Scientist: The target is an SseB family protein from Streptomyces, with this sequence: MKADAANSPTGGVGALARATLAAEIHDLYDGQGDGDRLLAAFRAAALYVPLAESEPACSVETDGVQWLYAFTSTTELKRFARARAETGNDFGWASGRIRYWTVLGSRLLDIAVPAAVTETRTATGIAVDVGGIRQLLMPPVSGVVPDRVAVDLLDLDRT

The starting minibinder is: KKKRNLNIDDLKKEIKKMMKKLKKILKKLEESKDNSPDYKRIIRLLMFVIEQYKRIYSGSNDEEEAKMAYSFISFSLQIILKKLKKAEE

The predicted pose of the binder on its target:
Amino acid sequence: MKADAANSPTGGVGALARATLAAEIHDLYDGQGDGDRLLAAFRAAALYVPLAESEPACSVETDGVQWLYAFTSTTELKRFARARAETGNDFGWASGRIRYWTVLGSRLLDIAVPAAVTETRTATGIAVDVGGIRQLLMPPVSGVVPDRVAVDLLDLDRT
Amino acid sequence: KKKRNLNIDDLKKEIKKMMKKLKKILKKLEESKDNSPDYKRIIRLLMFVIEQYKRIYSGSNDEEEAKMAYSFISFSLQIILKKLKKAEE
Repeated sequence: MKADAANSPTGGVGALARATLAAEIHDLYDGQGDGDRLLAAFRAAALYVPLAESEPACSVETDGVQWLYAFTSTTELKRFARARAETGNDFGWASGRIRYWTVLGSRLLDIAVPAAVTETRTATGIAVDVGGIRQLLMPPVSGVVPDRVAVDLLDLDRT
Repeated sequence: KKKRNLNIDDLKKEIKKMMKKLKKILKKLEESKDNSPDYKRIIRLLMFVIEQYKRIYSGSNDEEEAKMAYSFISFSLQIILKKLKKAEE
């Protein structure tokens, strides 16, 4: 059985899933996108999630929505962090040290999004590869996020 | 024949086309006599998508802004069309 020790410290399955996600996003931009394949690829992918202190970094809340940042590669993450440092609002990333988690897209959608909604009482989506060539916003809607936090099904003022 | 790495002019054209489609769907559903919960949920989704589009994209030639709007609208439209198909079954 072929070992993956030499070229895949994060595991070959994780790298394949990120490549599949990148390809599905590319197909979306080509007009050949399939939302079901894209969602499935996102859920299977291990994504890099930058941290503000001990919590996933989010966009500033605007009109009742915030966006958790996720990246398909450390190259994309570093590009984003550099751009934020240049604008002065970088959660300490100007030092070049970026703390992050590696998280399955399924756990981002099923666990991290609801947790962010509970913590901030703000509808929460996922922003993928922001600042890159092919960015994607995963909206906080039914069919993408759990129904209990989907804006088309949810009154966020309820408990 | 399919385009790869759409330039800014292509992005703006595709965004306009998709926004017209979203608004046509919204108008048809609002004029519908059917008050089903599925249609009401799709109307809420359409309104959310249109409002978020206005926050994302100013109509400028900023390529990053246009790419973000394009991906958001393209993905959201596919979600909406799937929900419409299921509601019409």

All structures and binding outcomes here are computed predictions, not assay results.

Does the R44M, R55N mutant outperform the starting design at binding?

Colleague: No, it is predicted to underperform, so the start remains the parent. On binder helix 2, M44 still rests against the target's D152 but loses arginine's hydrogen bond to the L154 backbone. N55 hardly reaches the target's D63, where R55 packs and forms a salt bridge. Either edit could be responsible.

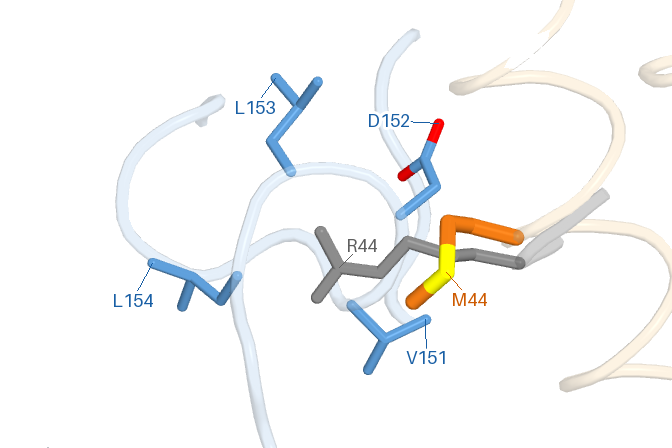
R44M beside target V151, D152, L153 and L154, with the old side chain gray, the new one orange and target residues blue. Each close-up shows one of several predicted models, with close polar atoms joined by dashes; the text goes by what most predictions agree on, which may be fewer bonds.

Scientist: Could N5D with Y70F cost the binder some of its grip?

Colleague: No, the predicted grip stays about the same, and we keep the parent. Binder loop position 5 has no lasting contact either way. On helix 3, F70 gives up the hydrogen bond to the target's L28 backbone but lies against L28 and Y29, which suggests the hydroxyl is dispensable.

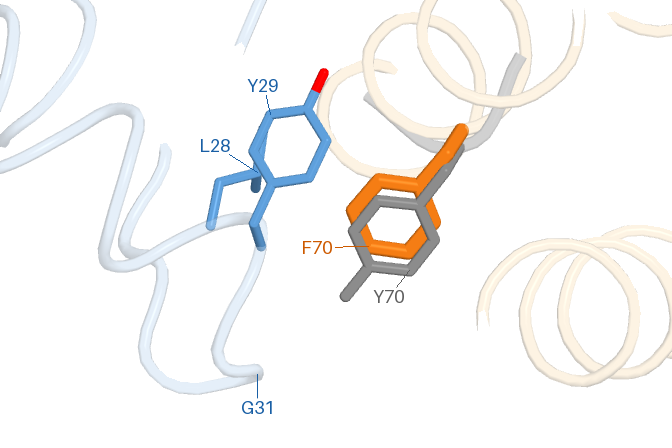
Y70F beside target L28, Y29 and G31.

Scientist: Is the L6P, K67I, Y70W, F75W mutant a gain, a loss or neutral for binding?

Colleague: A predicted loss. In the binder's loop, P6 loses a faint touch on target Y29. On helix 3, I67 and W70 stay against Y29 but shed hydrogen bonds to the target's L28, Y29 and I133. The bulkier W75 reaches target L39 and leaves V144. The cost can't be assigned to one edit.

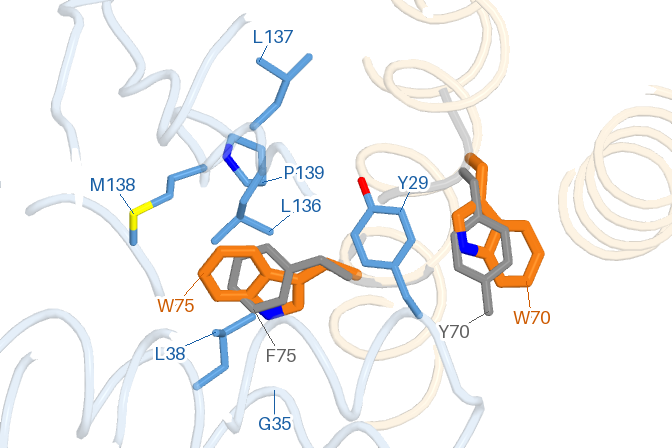
F75W and Y70W with target Y29, G35, L38, M138 and P139.

Scientist: What's the verdict on M68K with Q78L?

Colleague: Favourable: predicted binding improves, and this mutant becomes the parent. Both edits are on helix 3. L78 replaces glutamine's hydrogen bonds to the target backbone with packing along G33, D34 and G35, a stretch whose glycines may let a nonpolar side chain lie close. K68 shifts from the target's V130 and L137 to the polar Q135. Neither edit is tested alone, so the credit goes to the pair.

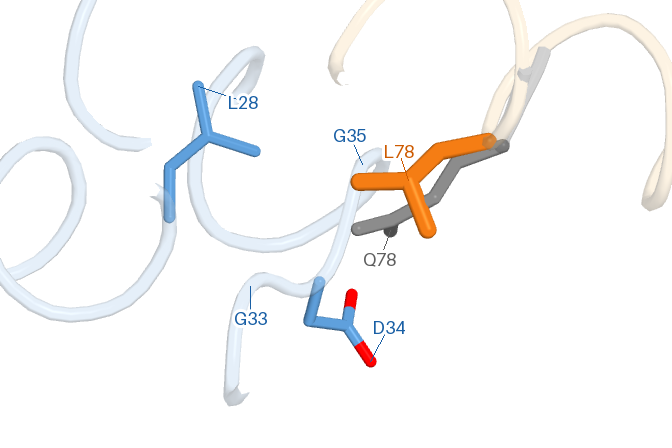
Q78L beside target L28, G33, D34 and G35.

Scientist: Does L45R with K67Y outperform this new parent?

Colleague: No, it is predicted to underperform by a wide margin. R45, on helix 2, adds a salt bridge to the target's D152 and hydrogen bonds to S142, while binder I79 loses target V141. Y67 drops lysine's bonds to the target's G132 and I133 backbone. A charge beside the target's nonpolar V141 may cost more than the new bonds repay.

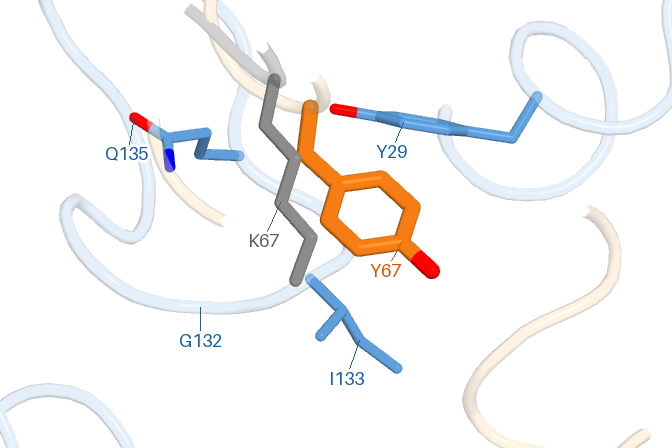
K67Y beside target Y29, G132, I133 and Q135.

Scientist: Could L6Y, F48A, R55N and F72L together loosen the binder's hold?

Colleague: Yes, the modelled hold loosens. On helix 2, F48 sits among the target's V65, P140, V141 and V151, whereas alanine only grazes V151. L72, on helix 3, loses target W67, and N55 keeps its bond to target D63 without the packing. Y6 gains contacts with the target's Y29, I133 and R134, apparently too little to make up for the smaller side chains.

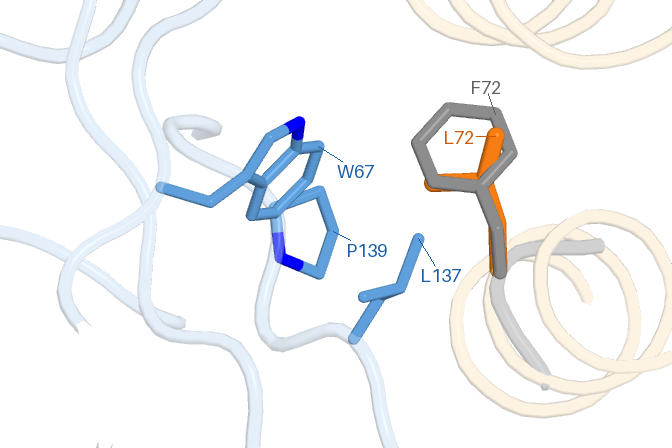
F72L beside target W67, L137 and P139.

Scientist: How would you label K2R, L45Y, E64D and Y70E: gain, loss or neutral?

Colleague: A large predicted loss. E70 scarcely meets the target's Y29 and has no bond to L28, so glutamate seems a poor substitute for the ring. Y45 keeps target V141 but trades D152 for P139. The shorter D64 holds target Q135 and loses G131, while R2, in the loop, merely brushes target D30.

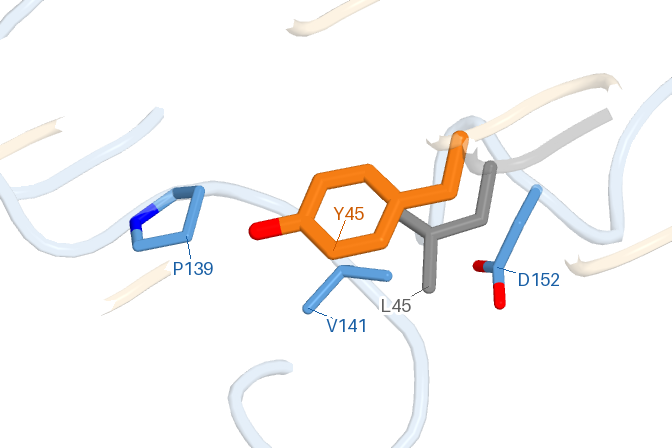
L45Y beside target P139, V141 and D152.

Scientist: What's the verdict on R41Y, L45R, F48Y and K68A?

Colleague: Unfavourable, with much weaker predicted binding. R45 again bonds to the target's S142 and D152, and binder I79 again loses its hold on target V141. Y48 loses the target's V65 and P140, perhaps because a hydroxyl suits that nonpolar patch poorly. Y41 adds target L156 and A68 moves to target L137, without rescuing the mutant.

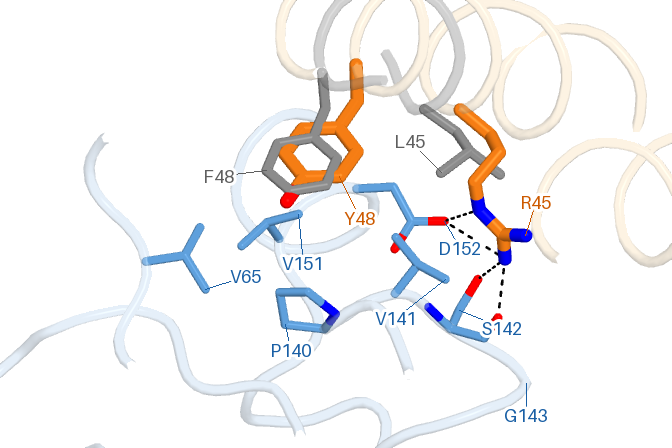
F48Y and L45R with target V65, P140, V141, S142, V151 and D152.

Scientist: Does the L45S, F48I, K67R, Y70S mutant bind better than the parent?

Colleague: No, it is expected to bind far worse. S45 hydrogen-bonds to the target's D152 but leaves V141, and I48 loses target V65, P140 and V141. R67 makes only glancing contacts, and S70 has no stable partner. Both helices give up nonpolar packing, which plausibly explains the drop.

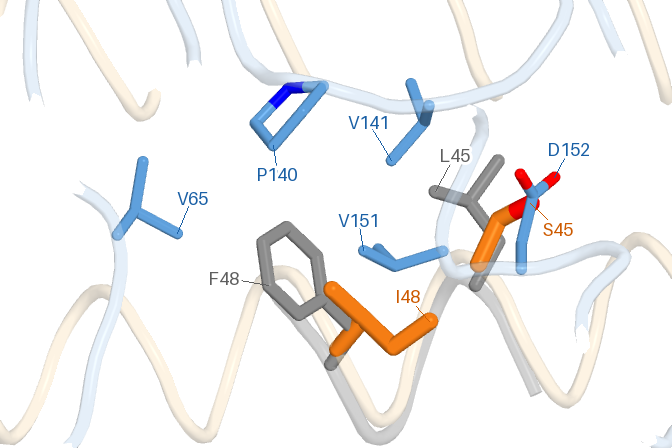
F48I and L45S with target V65, P140, V141, V151 and D152.

Scientist: Could R4A, L11E, S71R and F75Y cost the binder some grip?

Colleague: Yes, the predicted grip loosens sharply, and there is no reliable bound arrangement from which to read new contacts. In the parent, R4 in the loop and L11 on helix 1 only skim the target, while F75 is well embedded. The small S71 sits against target L136 and bonds to the L137 backbone. Arginine may not fit there, though that is an inference.

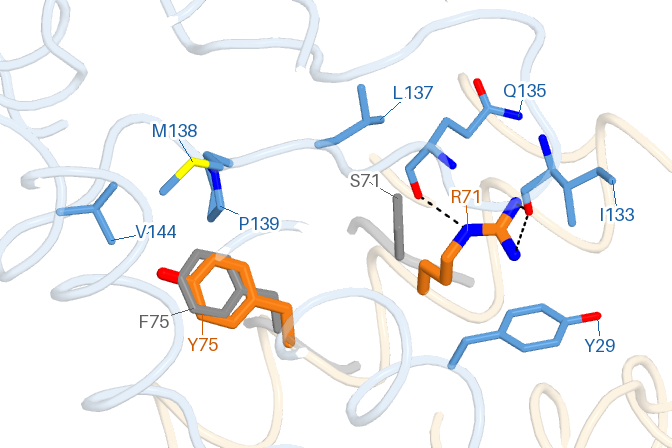
F75Y and S71R with target Y29, Q135, L137, M138 and P139.

Scientist: Gain, loss or neutral for K2V, Y70W, F72W and S76N?

Colleague: A loss, predicted to be large. V2 stays clear of the target, but W70 adds packing against target L28, W72 reaches target P140, and N76 settles onto target P139. Meanwhile binder E64 and K67 lose their bonds to the target's G131 and I133. The added bulk may disturb how helix 3 sits.

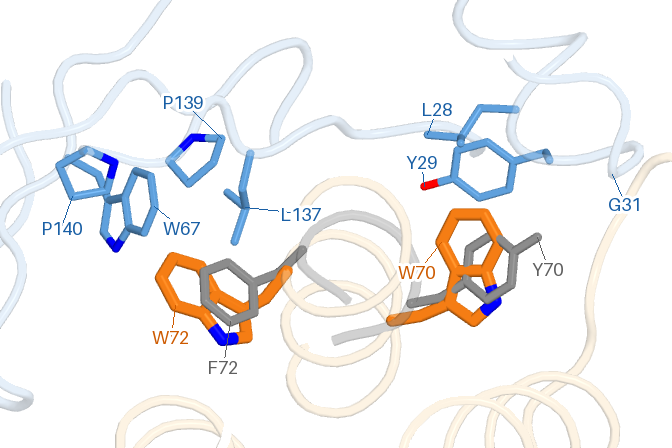
F72W and Y70W with target L28, Y29, W67, L137, P139 and P140.

Scientist: And the verdict on R41Y with K67Y?

Colleague: Neutral. Predicted binding is essentially unchanged, so the parent stays. Y41 leans on the target's L153 as arginine does. Y67 loses lysine's bonds to target G132 and I133 but still lies against I133, and its backbone bonds to target Y29. This tolerance points to L45R as the likelier problem in the earlier L45R, K67Y mutant.

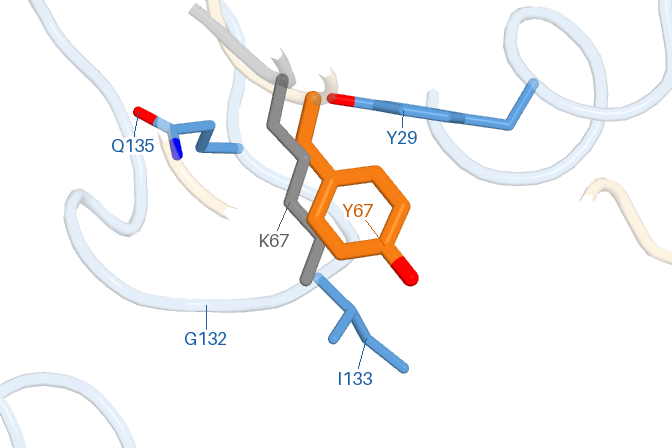
K67Y with target Y29, G132, I133 and Q135.

Scientist: Does F75Y with I79N outperform the parent?

Colleague: No, they are predicted to perform alike, and neither edit is kept. Y75 retains the target's G35, L38, M138, P139 and V144, losing L136. Further along helix 3, N79 exchanges packing against target V141 and V144 for a bond to the S142 backbone. Tyrosine seems acceptable at 75, which adds to the suspicion on S71R in the earlier mutant containing both.

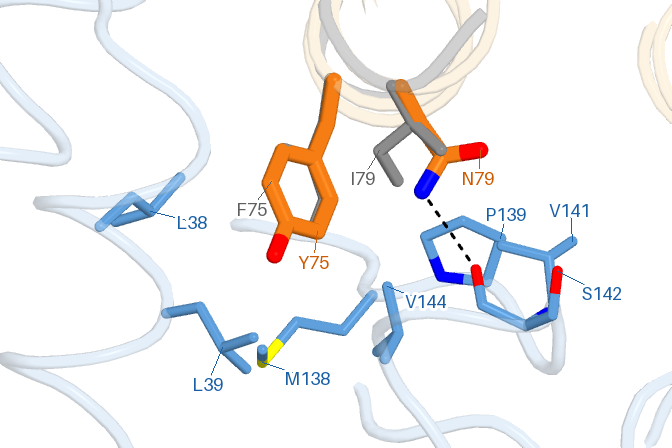
F75Y and I79N with target L38, M138, P139, V141, S142 and V144.

Scientist: Could K2R, E64S, S74Y and I79V weaken the binder's grip?

Colleague: No, the predicted grip tightens, and all four edits pass into the new parent. On helix 3, S74 meets only the target's L28, whereas tyrosine also covers G31 and G33 and hydrogen-bonds to their backbone. A long ring with a polar tip plausibly suits that loop, although no mutant isolates it. S64 bonds to target Q135 through side chain and backbone, V79 makes lighter contact than isoleucine, and R2 has no lasting partner.

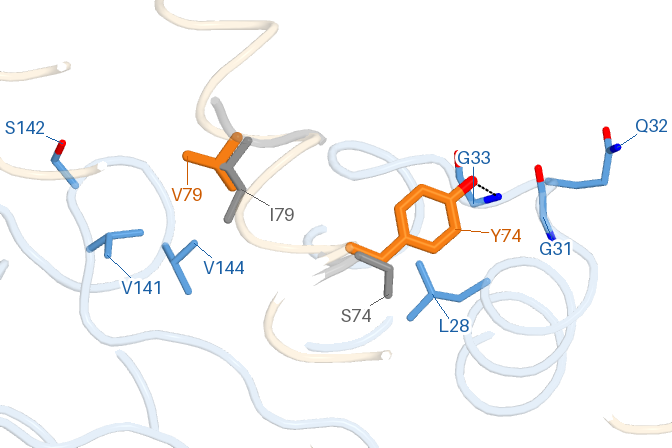
S74Y and I79V with target L28, G31, G33, V141, S142 and V144.

Scientist: Would you call R41L with F48W a gain, a loss or neutral?

Colleague: A large predicted loss. L41 keeps the target's L153 and adds L156. W48 gains target P139 but leaves V65, while binder I56 and K68 lose target L137 and V130, respectively. Since position 41 tolerates tyrosine, I suspect the larger ring at 48 unsettles the packing.

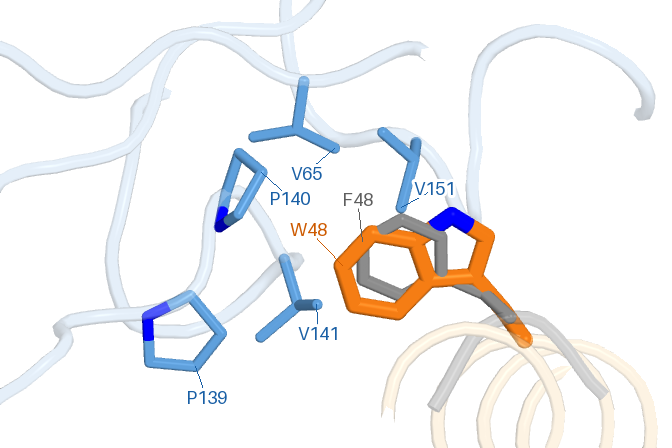
F48W beside target V65, P139, P140, V141 and V151.

Scientist: What's the verdict on K3R with N5L?

Colleague: Neutral. Computed binding is about the same, and the parent stands. Both sit in the binder's N-terminal loop. R3 touches the target's D30 more lightly than lysine does, and L5 swaps a hydrogen bond to target R134 for packing against I133 and R134. These contacts may matter little, or the changes may cancel.

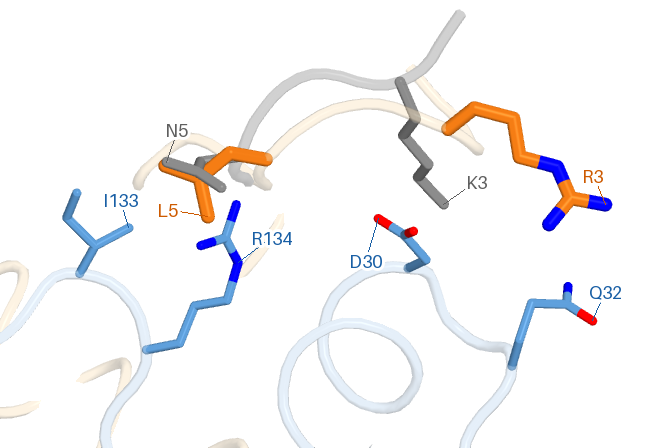
N5L and K3R with target D30, Q32, I133 and R134.

Scientist: Does the R41H, F75L mutant outperform the parent?

Colleague: No, it is predicted to underperform. H41 preserves the contact with target L153. L75 keeps the target's L38, M138 and P139 but falls short of G35 and V144, and binder Y74 loses its bond to target G31. Leucine probably fills this hydrophobic site less well than a six-membered ring.

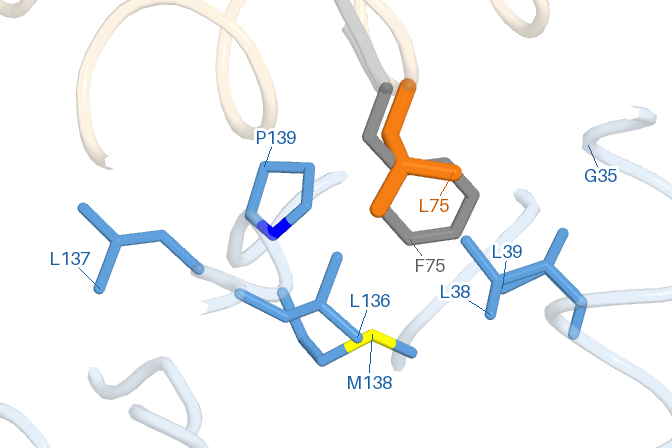
F75L beside target G35, L38, L39, M138 and P139.

Scientist: Could F48I, Q52F, F75L and L78S cost the binder some of its hold?

Colleague: Yes, the predicted hold is far weaker, and the mutant can't be placed on the target with confidence. In the parent, F48 and Q52 both meet target V65, F75 lies by target L38 and M138, and L78 covers target G33 to G35. Shrinking three hydrophobic side chains may remove too much packing, but there are no new contacts to confirm that.

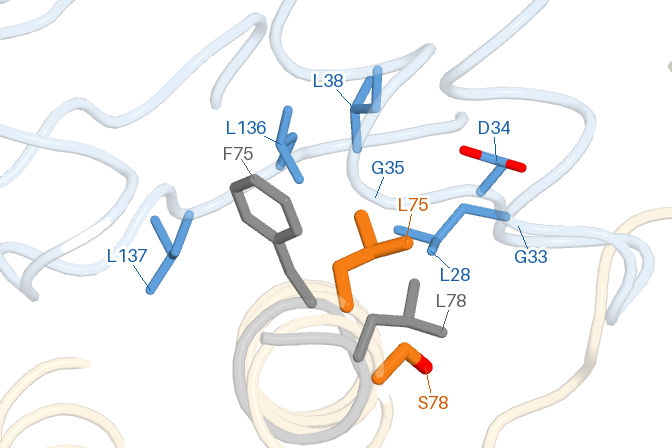
F75L and L78S, laid onto the parent's pose, with target L28, G33, D34, G35 and L38.

Scientist: Which design is best overall?

Colleague: The one carrying M68K and Q78L, followed by K2R, E64S, S74Y and I79V. It is predicted to bind better than the start, with a confidently modelled interface. Its sequence is: KRKRNLNIDDLKKEIKKMMKKLKKILKKLEESKDNSPDYKRIIRLLMFVIEQYKRIYSGSNDESEAKKAYSFIYFSLLVILKKLKKAEE

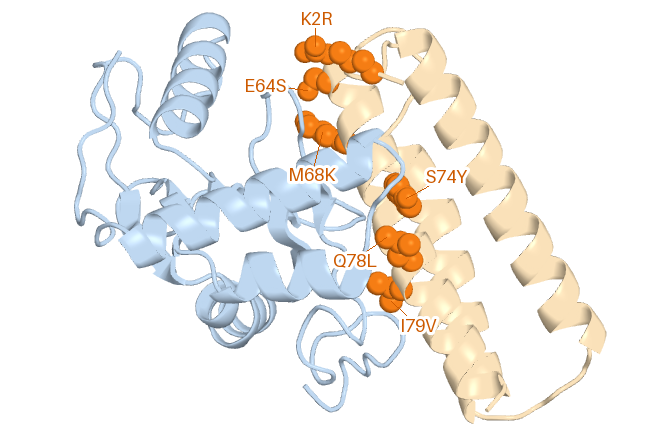
The whole final complex, with the target pale blue, the binder pale orange and side chains that differ from the start as orange spheres.

Scientist: So what does this target want from a binder?

Colleague: The predictions favour closely fitted nonpolar side chains on helices 2 and 3. Binder L45 and F48 cover the patch around target V141, F72 meets target W67, L137 and P139, and phenylalanine or tyrosine at 75 sits by target L38 and M138. Along the target's L28 to G35 stretch, they favour tyrosine or phenylalanine at binder position 70, tyrosine at 74 and leucine at 78.

Polar contacts complete the modelled interface. The binder's small S64 and S71 bond to target Q135, K82 pairs with target D36, and K83 bonds to target S142. Binder positions 3, 5, 41, 67 and 79 appear to allow some variation.

The predictions argue against replacing the binder's L45 or F48, putting tryptophan at 70, 72 or 75, removing the ring at 70 or 75, or crowding 71 with arginine. All these lessons are inferred from combined edits. Added contacts often accompany weaker predicted binding, so the favoured side chain is one that fits its own site while leaving the central packing intact.